Engineer: The target is a predicted HicB-family nuclease of the RNase H fold from Planctomicrobium piriforme: MKIGETCRGGFSNTDSDRQKRYGIMARKKHTFQVLVEQDEEGWYVAECPALKGCYTQGKTYEEVMDNIRDVIELCLEELRASGQSVPTQPEIISVRRVEVVI
The starting antibody Fv, numbered sequentially along each chain: VH: QVQLPESGPRLVKPSETLSLTCSVSGESINDKYDRWTWIRQHPGKGLEWIGNIKHNGTAYYSPSLKTRLTISIDTSKNQFYLRLNSATAADTAVYYCARYRLMVHEFLPASYVMDVWGQGTTVTVSS VL: DIVMTQSPLSLPVTPGEPASISCRSSQSRPPRPFRNNLDWYLQKPGQSPQLLIYLVSKRFSGVPDRFSGSGSGTYFTLKISRVEAEDVGVYYCMQSYRFIPTFGQGTKVEIK

The predicted pose of the binder on its target:
Amino acid sequence: MKIGETCRGGFSNTDSDRQKRYGIMARKKHTFQVLVEQDEEGWYVAECPALKGCYTQGKTYEEVMDNIRDVIELCLEELRASGQSVPTQPEIISVRRVEVVI
Amino acid sequence: QVQLPESGPRLVKPSETLSLTCSVSGESINDKYDRWTWIRQHPGKGLEWIGNIKHNGTAYYSPSLKTRLTISIDTSKNQFYLRLNSATAADTAVYYCARYRLMVHEFLPASYVMDVWGQGTTVTVSS
Amino acid sequence: DIVMTQSPLSLPVTPGEPASISCRSSQSRPPRPFRNNLDWYLQKPGQSPQLLIYLVSKRFSGVPDRFSGSGSGTYFTLKISRVEAEDVGVYYCMQSYRFIPTFGQGTKVEIK
């Protein structure tokens, strides 16, 4: 059994190595839609639907947004390491509440 | 190879502050995807989580220890610290540091795991 | 507060035979994406704990396939299909809820 090995792929042990790991001399900006909801106990849950398994939580809105950014970054690194492209999503035009009576 | 040796005084008198250092080698502690963690194990007992800290200083504490507990980090020294005030004999334990690492997988939710542990250091609180 | 209850607390085994350890969580309703944040750790005699299984059933790198995890909700099981002498030690389940890990009491596995 190997001890100390991680499944996080090529992340290195220094800030300089992390910059090299993120790749080329110039970085591209990627934008993702994130859904944020608040649970019954007041905690925030965030999801990035374009990326599989991309969920997190946080005590404050700021914390959950920081956390989902971290998860998105790692998901993208895993896609890059496996040779897959960054997925796209259709633009969300609106989110509405609809009331019905039955 | 990442290692997390713990260090500090092995004997602490009651009412004094228990202070430990975890020195991270083999990688930078300034990694936003990790939570640097303290766990303890009382004699003959199981594991008890104490708290953790992120590279930016954001800390989470065990509710039972929170009023006495400070965890801090110094990224320039590649170290993080445990400070437990007003020590009592009930704080006698082996203290471990661990890396609580954020992981992602194609078909599984992102989660944290404690994938690297220090060797532990015994702290005795006694007169 | 979450309580993780393991059974049995002591498990004498004969090499070559199967072993099974259960873990029950007092937390009945974590949000759906986080219901399976359940890990298993092994502490061999004289050593620090080491990760065996995460997310209920995923073996950590280098862990032999004789270790398997299962369960859902509040009840989880670690199985060793054929116990080897190197498998002795204390097994801990751990559930993380809102970034707070809680360990079970441990199950001591030893050769009888």
How does it sit?

Analyst: The structures and binding effects are all a model's estimates, with nothing measured. I mark binder residues HC (heavy chain) or LC (light chain); unmarked residues are the target's. HC Lys32 and Lys54 pair with Asp70 on a helix, while CDR-H3 covers Val71, Leu74 and Cys75. LC Phe34 lies on the strands around Tyr55, and LC Arg98 pairs with Asp39 and Glu41.

Engineer: Predict the consequence of HC Y60H, V104L and P109N for target engagement.

Analyst: Probably weaker engagement. HC His60 keeps the hydrogen bond to Glu63, and the longer HC Leu104 reaches Glu78. But the pose shifts, costing HC Lys32 its Asp70 salt bridge and HC Ala110 its backbone bond to Gly53, which may outweigh the gains.

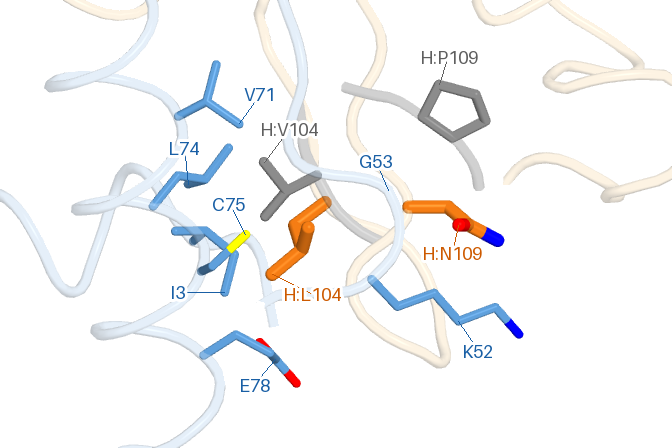
HC V104L and P109N near Gly53, Leu74 and Cys75, with old side chains gray, new ones orange and target residues blue. Throughout, dashed lines are the polar contacts of just the one model drawn; a bond that most other predictions lack is treated as absent in the text.

Engineer: Is HC N30S with LC P33E and F99I neutral for binding?

Analyst: No, it's predicted to be detrimental. LC Glu33 adds a backbone bond to Tyr55, and LC Ile99 still touches Trp43 and Gln57. HC Lys32 stops resting against Asp70 as the pose moves, but the contacts offer no clear explanation.

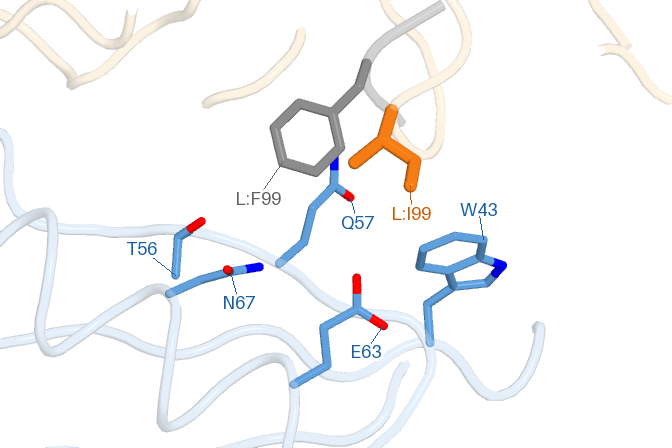
LC F99I beside Trp43 and Gln57.

Engineer: Is binding enhanced by HC K32N and K54T with LC Y97N?

Analyst: No, the model has it diminished. The CDR-H1 and CDR-H2 lysines' salt bridges to Asp70 and Glu73 go, as does LC Tyr97's hydrogen bond to Glu41. Short, neutral side chains presumably complement these acids poorly.

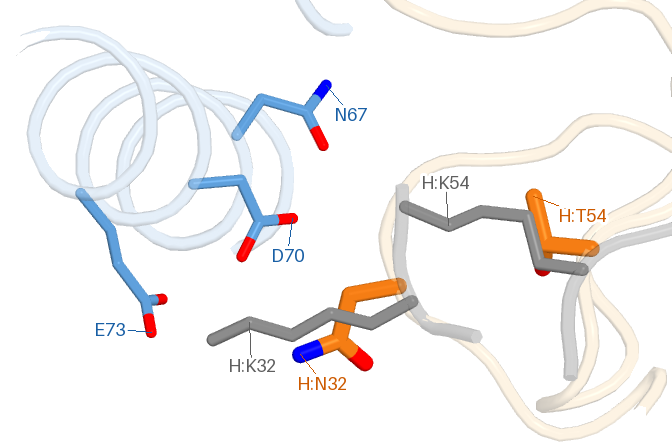
HC K32N and K54T near Asp70 and Glu73.

Engineer: Rate HC Y60H and L108S with LC R98L: helps, hurts, or neutral?

Analyst: It likely hurts. In CDR-L3, LC Leu98 still touches Trp43 and gains a backbone bond to Gln57, but cannot pair with Asp39 and Glu41. The lost charge is a plausible cause, though it isn't isolated.

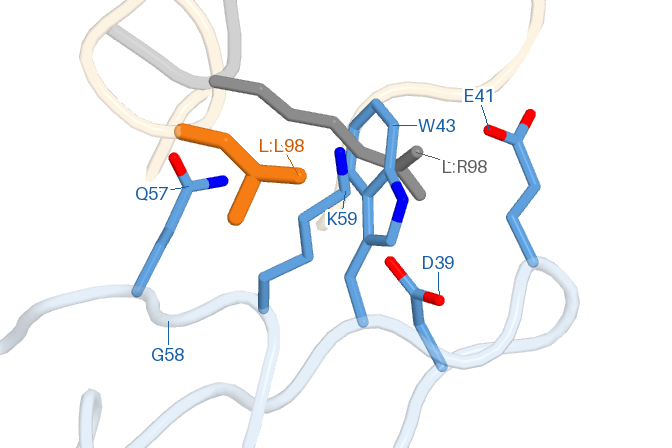
LC R98L near Asp39, Glu41 and Trp43.

Engineer: What should LC Y54S, F60L and S61M do to engagement?

Analyst: Probably little or nothing. The CDR-L2 residues LC Phe60 and Ser61 touch Glu5 and their replacements don't, suggesting that contact is dispensable. The framework position LC 54 has no steady contact either way. The starting design remains the parent.

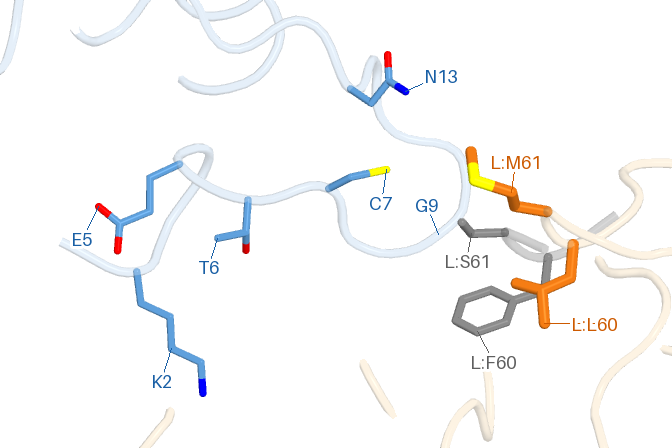
LC F60L and S61M near Glu5.

Engineer: Are HC E27S, D34Y and H105M with LC R98L neutral together?

Analyst: No, they're computed to be detrimental. The HC positions make little contact before or after. LC Leu98 again gives up the Asp39 and Glu41 salt bridges, and LC Phe99 again leaves Trp43. The repeat, with different companions, strengthens the case for arginine.

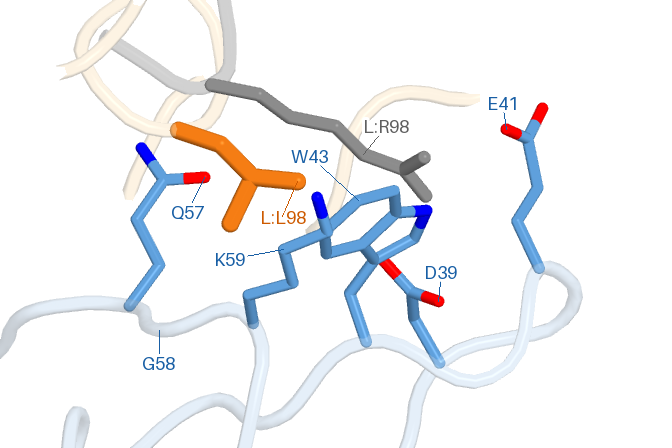
LC R98L beside Asp39, Glu41 and Gln57.

Engineer: Do HC D34N, T58R, A59T and P109N enhance binding?

Analyst: Yes, in the prediction, and this variant becomes the parent. Where threonine has no steady contact, HC Arg58 reaches from CDR-H2 to lie against Glu63 and pair with Asp66. HC Asn109 hydrogen-bonds to Tyr55, a bond absent in the earlier P109N variant. The other changes stay clear of the target, and the credit can't be divided.

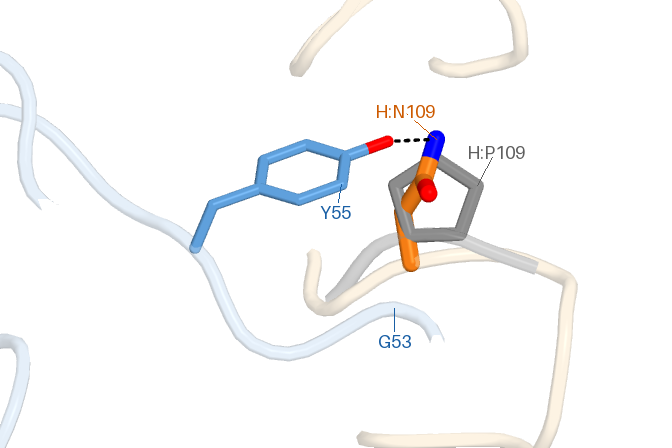
HC P109N near Gly53 and Tyr55.

Engineer: How would you rate HC L102P and N109D with LC R98G?

Analyst: They're expected to hurt badly, and the model can't place the antibody reliably. In the parent, HC Leu102 covers Asp70, Val71 and Leu74. Proline could distort that loop, aspartate adds negative charge against an acidic target, and glycine removes the LC arginine's salt bridges.

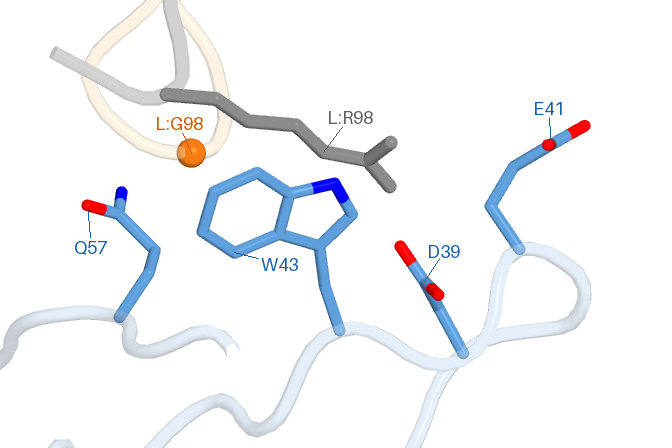
LC R98G with Asp39, Glu41 and Trp43.

Engineer: Predict the effect of HC Y60F with LC F34T and R98T.

Analyst: Probably far weaker engagement, with no trustworthy docking. The changes remove the hydroxyl that bonds to Glu63, the ring lying on Thr56 and Gln57, and the charge facing Asp39 and Glu41. Any of these could contribute.

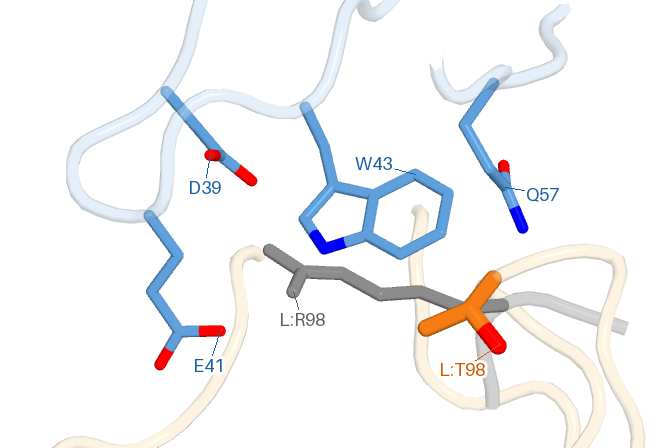
LC R98T with Asp39, Glu41 and Gln57.

Engineer: Is the HC R35E, L102I and V104L variant neutral?

Analyst: No, it's predicted to be severely detrimental, and its placement is uncertain. HC Arg35 only grazes Glu63 and Asn67, but glutamate there could be repelled. The other changes reshape side chains lying on Leu74 and may spoil the fit.

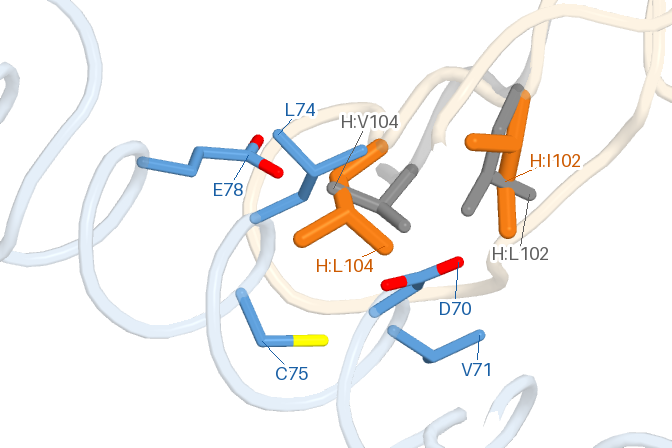
HC L102I and V104L near Val71, Leu74 and Cys75, with the variant overlaid on the parent's pose.

Engineer: Is binding enhanced by HC R58L and N109Q with LC P33Y?

Analyst: Yes, modelled binding improves, making this the parent. In CDR-L1, LC Tyr33 trades proline's backbone bond to Tyr55 for a hydrogen bond to Glu37, and spreads across Val45, Glu47 and Tyr55. HC Leu58 loses the Asp66 salt bridge and HC Gln109 leaves Tyr55, so the aromatic ring's wider coverage is the likeliest benefit.

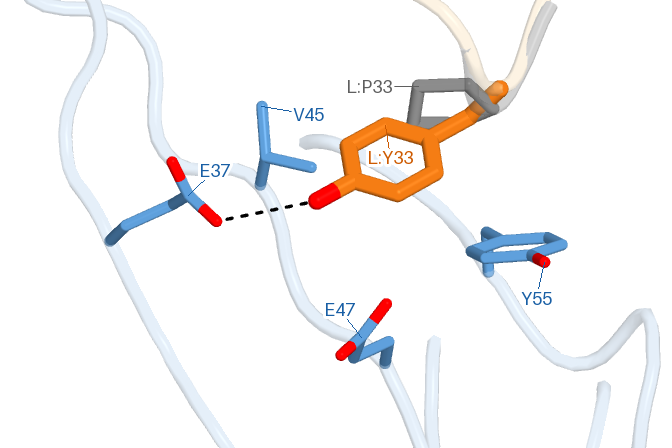
LC P33Y among Glu37, Val45, Glu47 and Tyr55.

Engineer: Do HC L58R and L108F with LC Y97F help, hurt, or do neither?

Analyst: They're predicted to help, and all carry into the new parent. HC Arg58 restores the Asp66 salt bridge. HC Phe108 keeps leucine's contacts with Cys75 and Leu79, leaves Glu78 and reaches Leu51 and Lys52, plausibly filling this largely hydrophobic patch better. LC Phe97 makes a backbone bond to Gln57, whereas the parent's tyrosine just brushes Glu41.

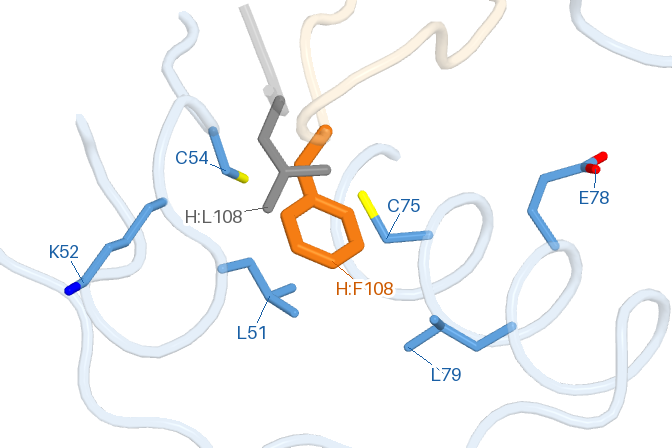
HC L108F among Leu51, Lys52, Cys75 and Leu79.

Engineer: What follows for engagement from HC K32R, R101K and Q109N?

Analyst: Probably no real change, so the parent stays. HC Arg32 keeps the Asp70 salt bridge but loses Glu73, while HC Lys54 pairs with Asp70, perhaps compensating. HC positions 101 and 109 have little contact before or after.

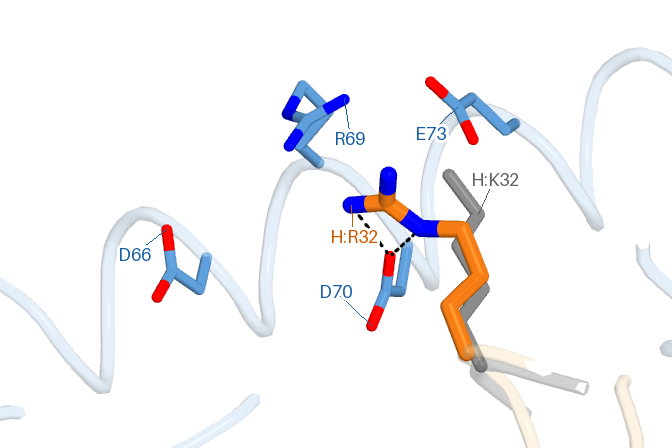
HC K32R near Asp70 and Glu73.

Engineer: Is HC L102M and F108V with LC F97G a neutral combination?

Analyst: No, it's strongly detrimental in the model. HC Met102 keeps leucine's partners, but HC Val108 loses Leu51, Cys75 and Leu79, and LC Gly97 loses the backbone bond to Gln57. Valine seems too short for the patch, and glycine may loosen CDR-L3.

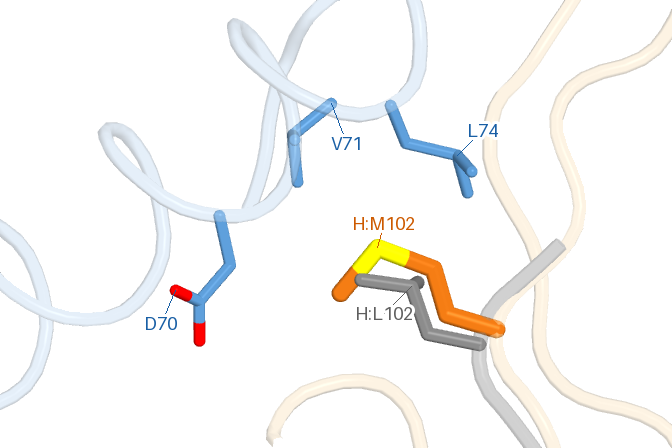
HC L102M against Asp70, Val71 and Leu74.

Engineer: Does HC F108L with LC Q27N and R98W enhance binding?

Analyst: No, predicted binding is greatly diminished. LC Trp98 touches Gln57 but loses Trp43 and the salt bridges to Asp39 and Glu41. HC Leu108 retains much of its patch, and LC Gln27 has only a glancing Glu41 contact to lose, so I mainly suspect the missing arginine.

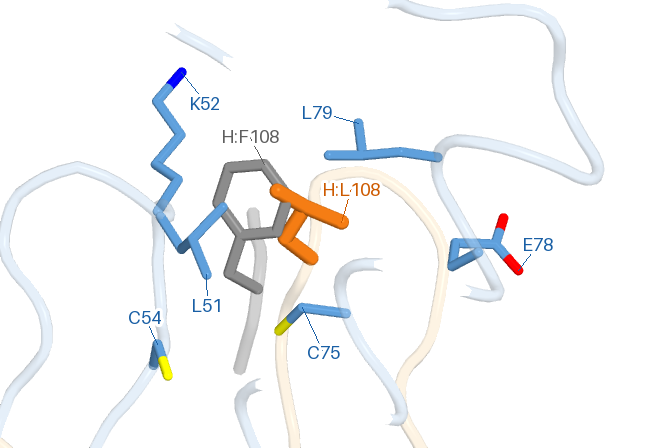
HC F108L near Leu51, Cys75 and Leu79.

Engineer: Which design comes out best, and what does this target want?

Analyst: The best carries HC D34N, T58R, A59T, L108F and P109Q with LC P33Y and Y97F: VH: QVQLPESGPRLVKPSETLSLTCSVSGESINDKYNRWTWIRQHPGKGLEWIGNIKHNGRTYYSPSLKTRLTISIDTSKNQFYLRLNSATAADTAVYYCARYRLMVHEFFQASYVMDVWGQGTTVTVSS VL: DIVMTQSPLSLPVTPGEPASISCRSSQSRPPRYFRNNLDWYLQKPGQSPQLLIYLVSKRFSGVPDRFSGSGSGTYFTLKISRVEAEDVGVYYCMQSFRFIPTFGQGTKVEIK

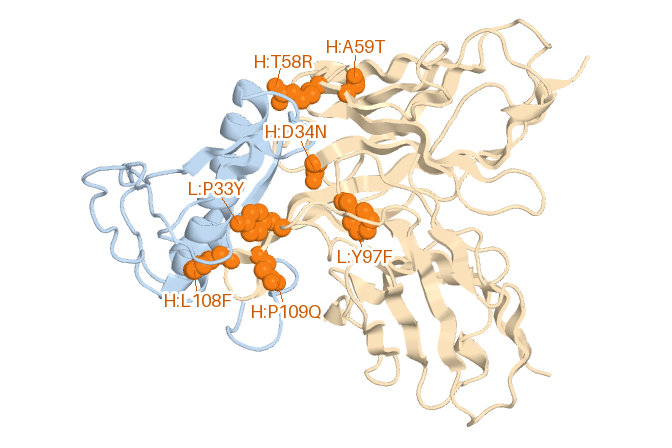
The final complex, with the target pale blue, the binder pale orange and side chains differing from the start as orange spheres.

Analyst: Its predicted binding is far better than the starting design's, with moderate confidence in the interface. Because the changes come in groups, each position's role is an inference.

The predictions favor positive charge facing the acids. The clearest case is LC Arg98 at Asp39 and Glu41, since every variant replacing it fares worse. HC 32 takes lysine or arginine at Asp70, and HC Arg58 suits Asp66, with HC Tyr60 bonding to Glu63 nearby.

They also favor hydrophobic coverage: HC Leu102 and Val104 along Val71, Leu74 and Cys75, a large ring at HC 108 between Leu51 and Leu79, and aromatic LC Tyr33 and Phe34 over Val45 and Tyr55. LC Phe97 bonds to Gln57 through its backbone, while the CDR-L2 contact with Glu5 appears optional.

They argue against stripping those positive charges, adding acids near the target's own, shrinking the interface aromatics, or putting proline at HC 102 or glycine at LC 97 or 98.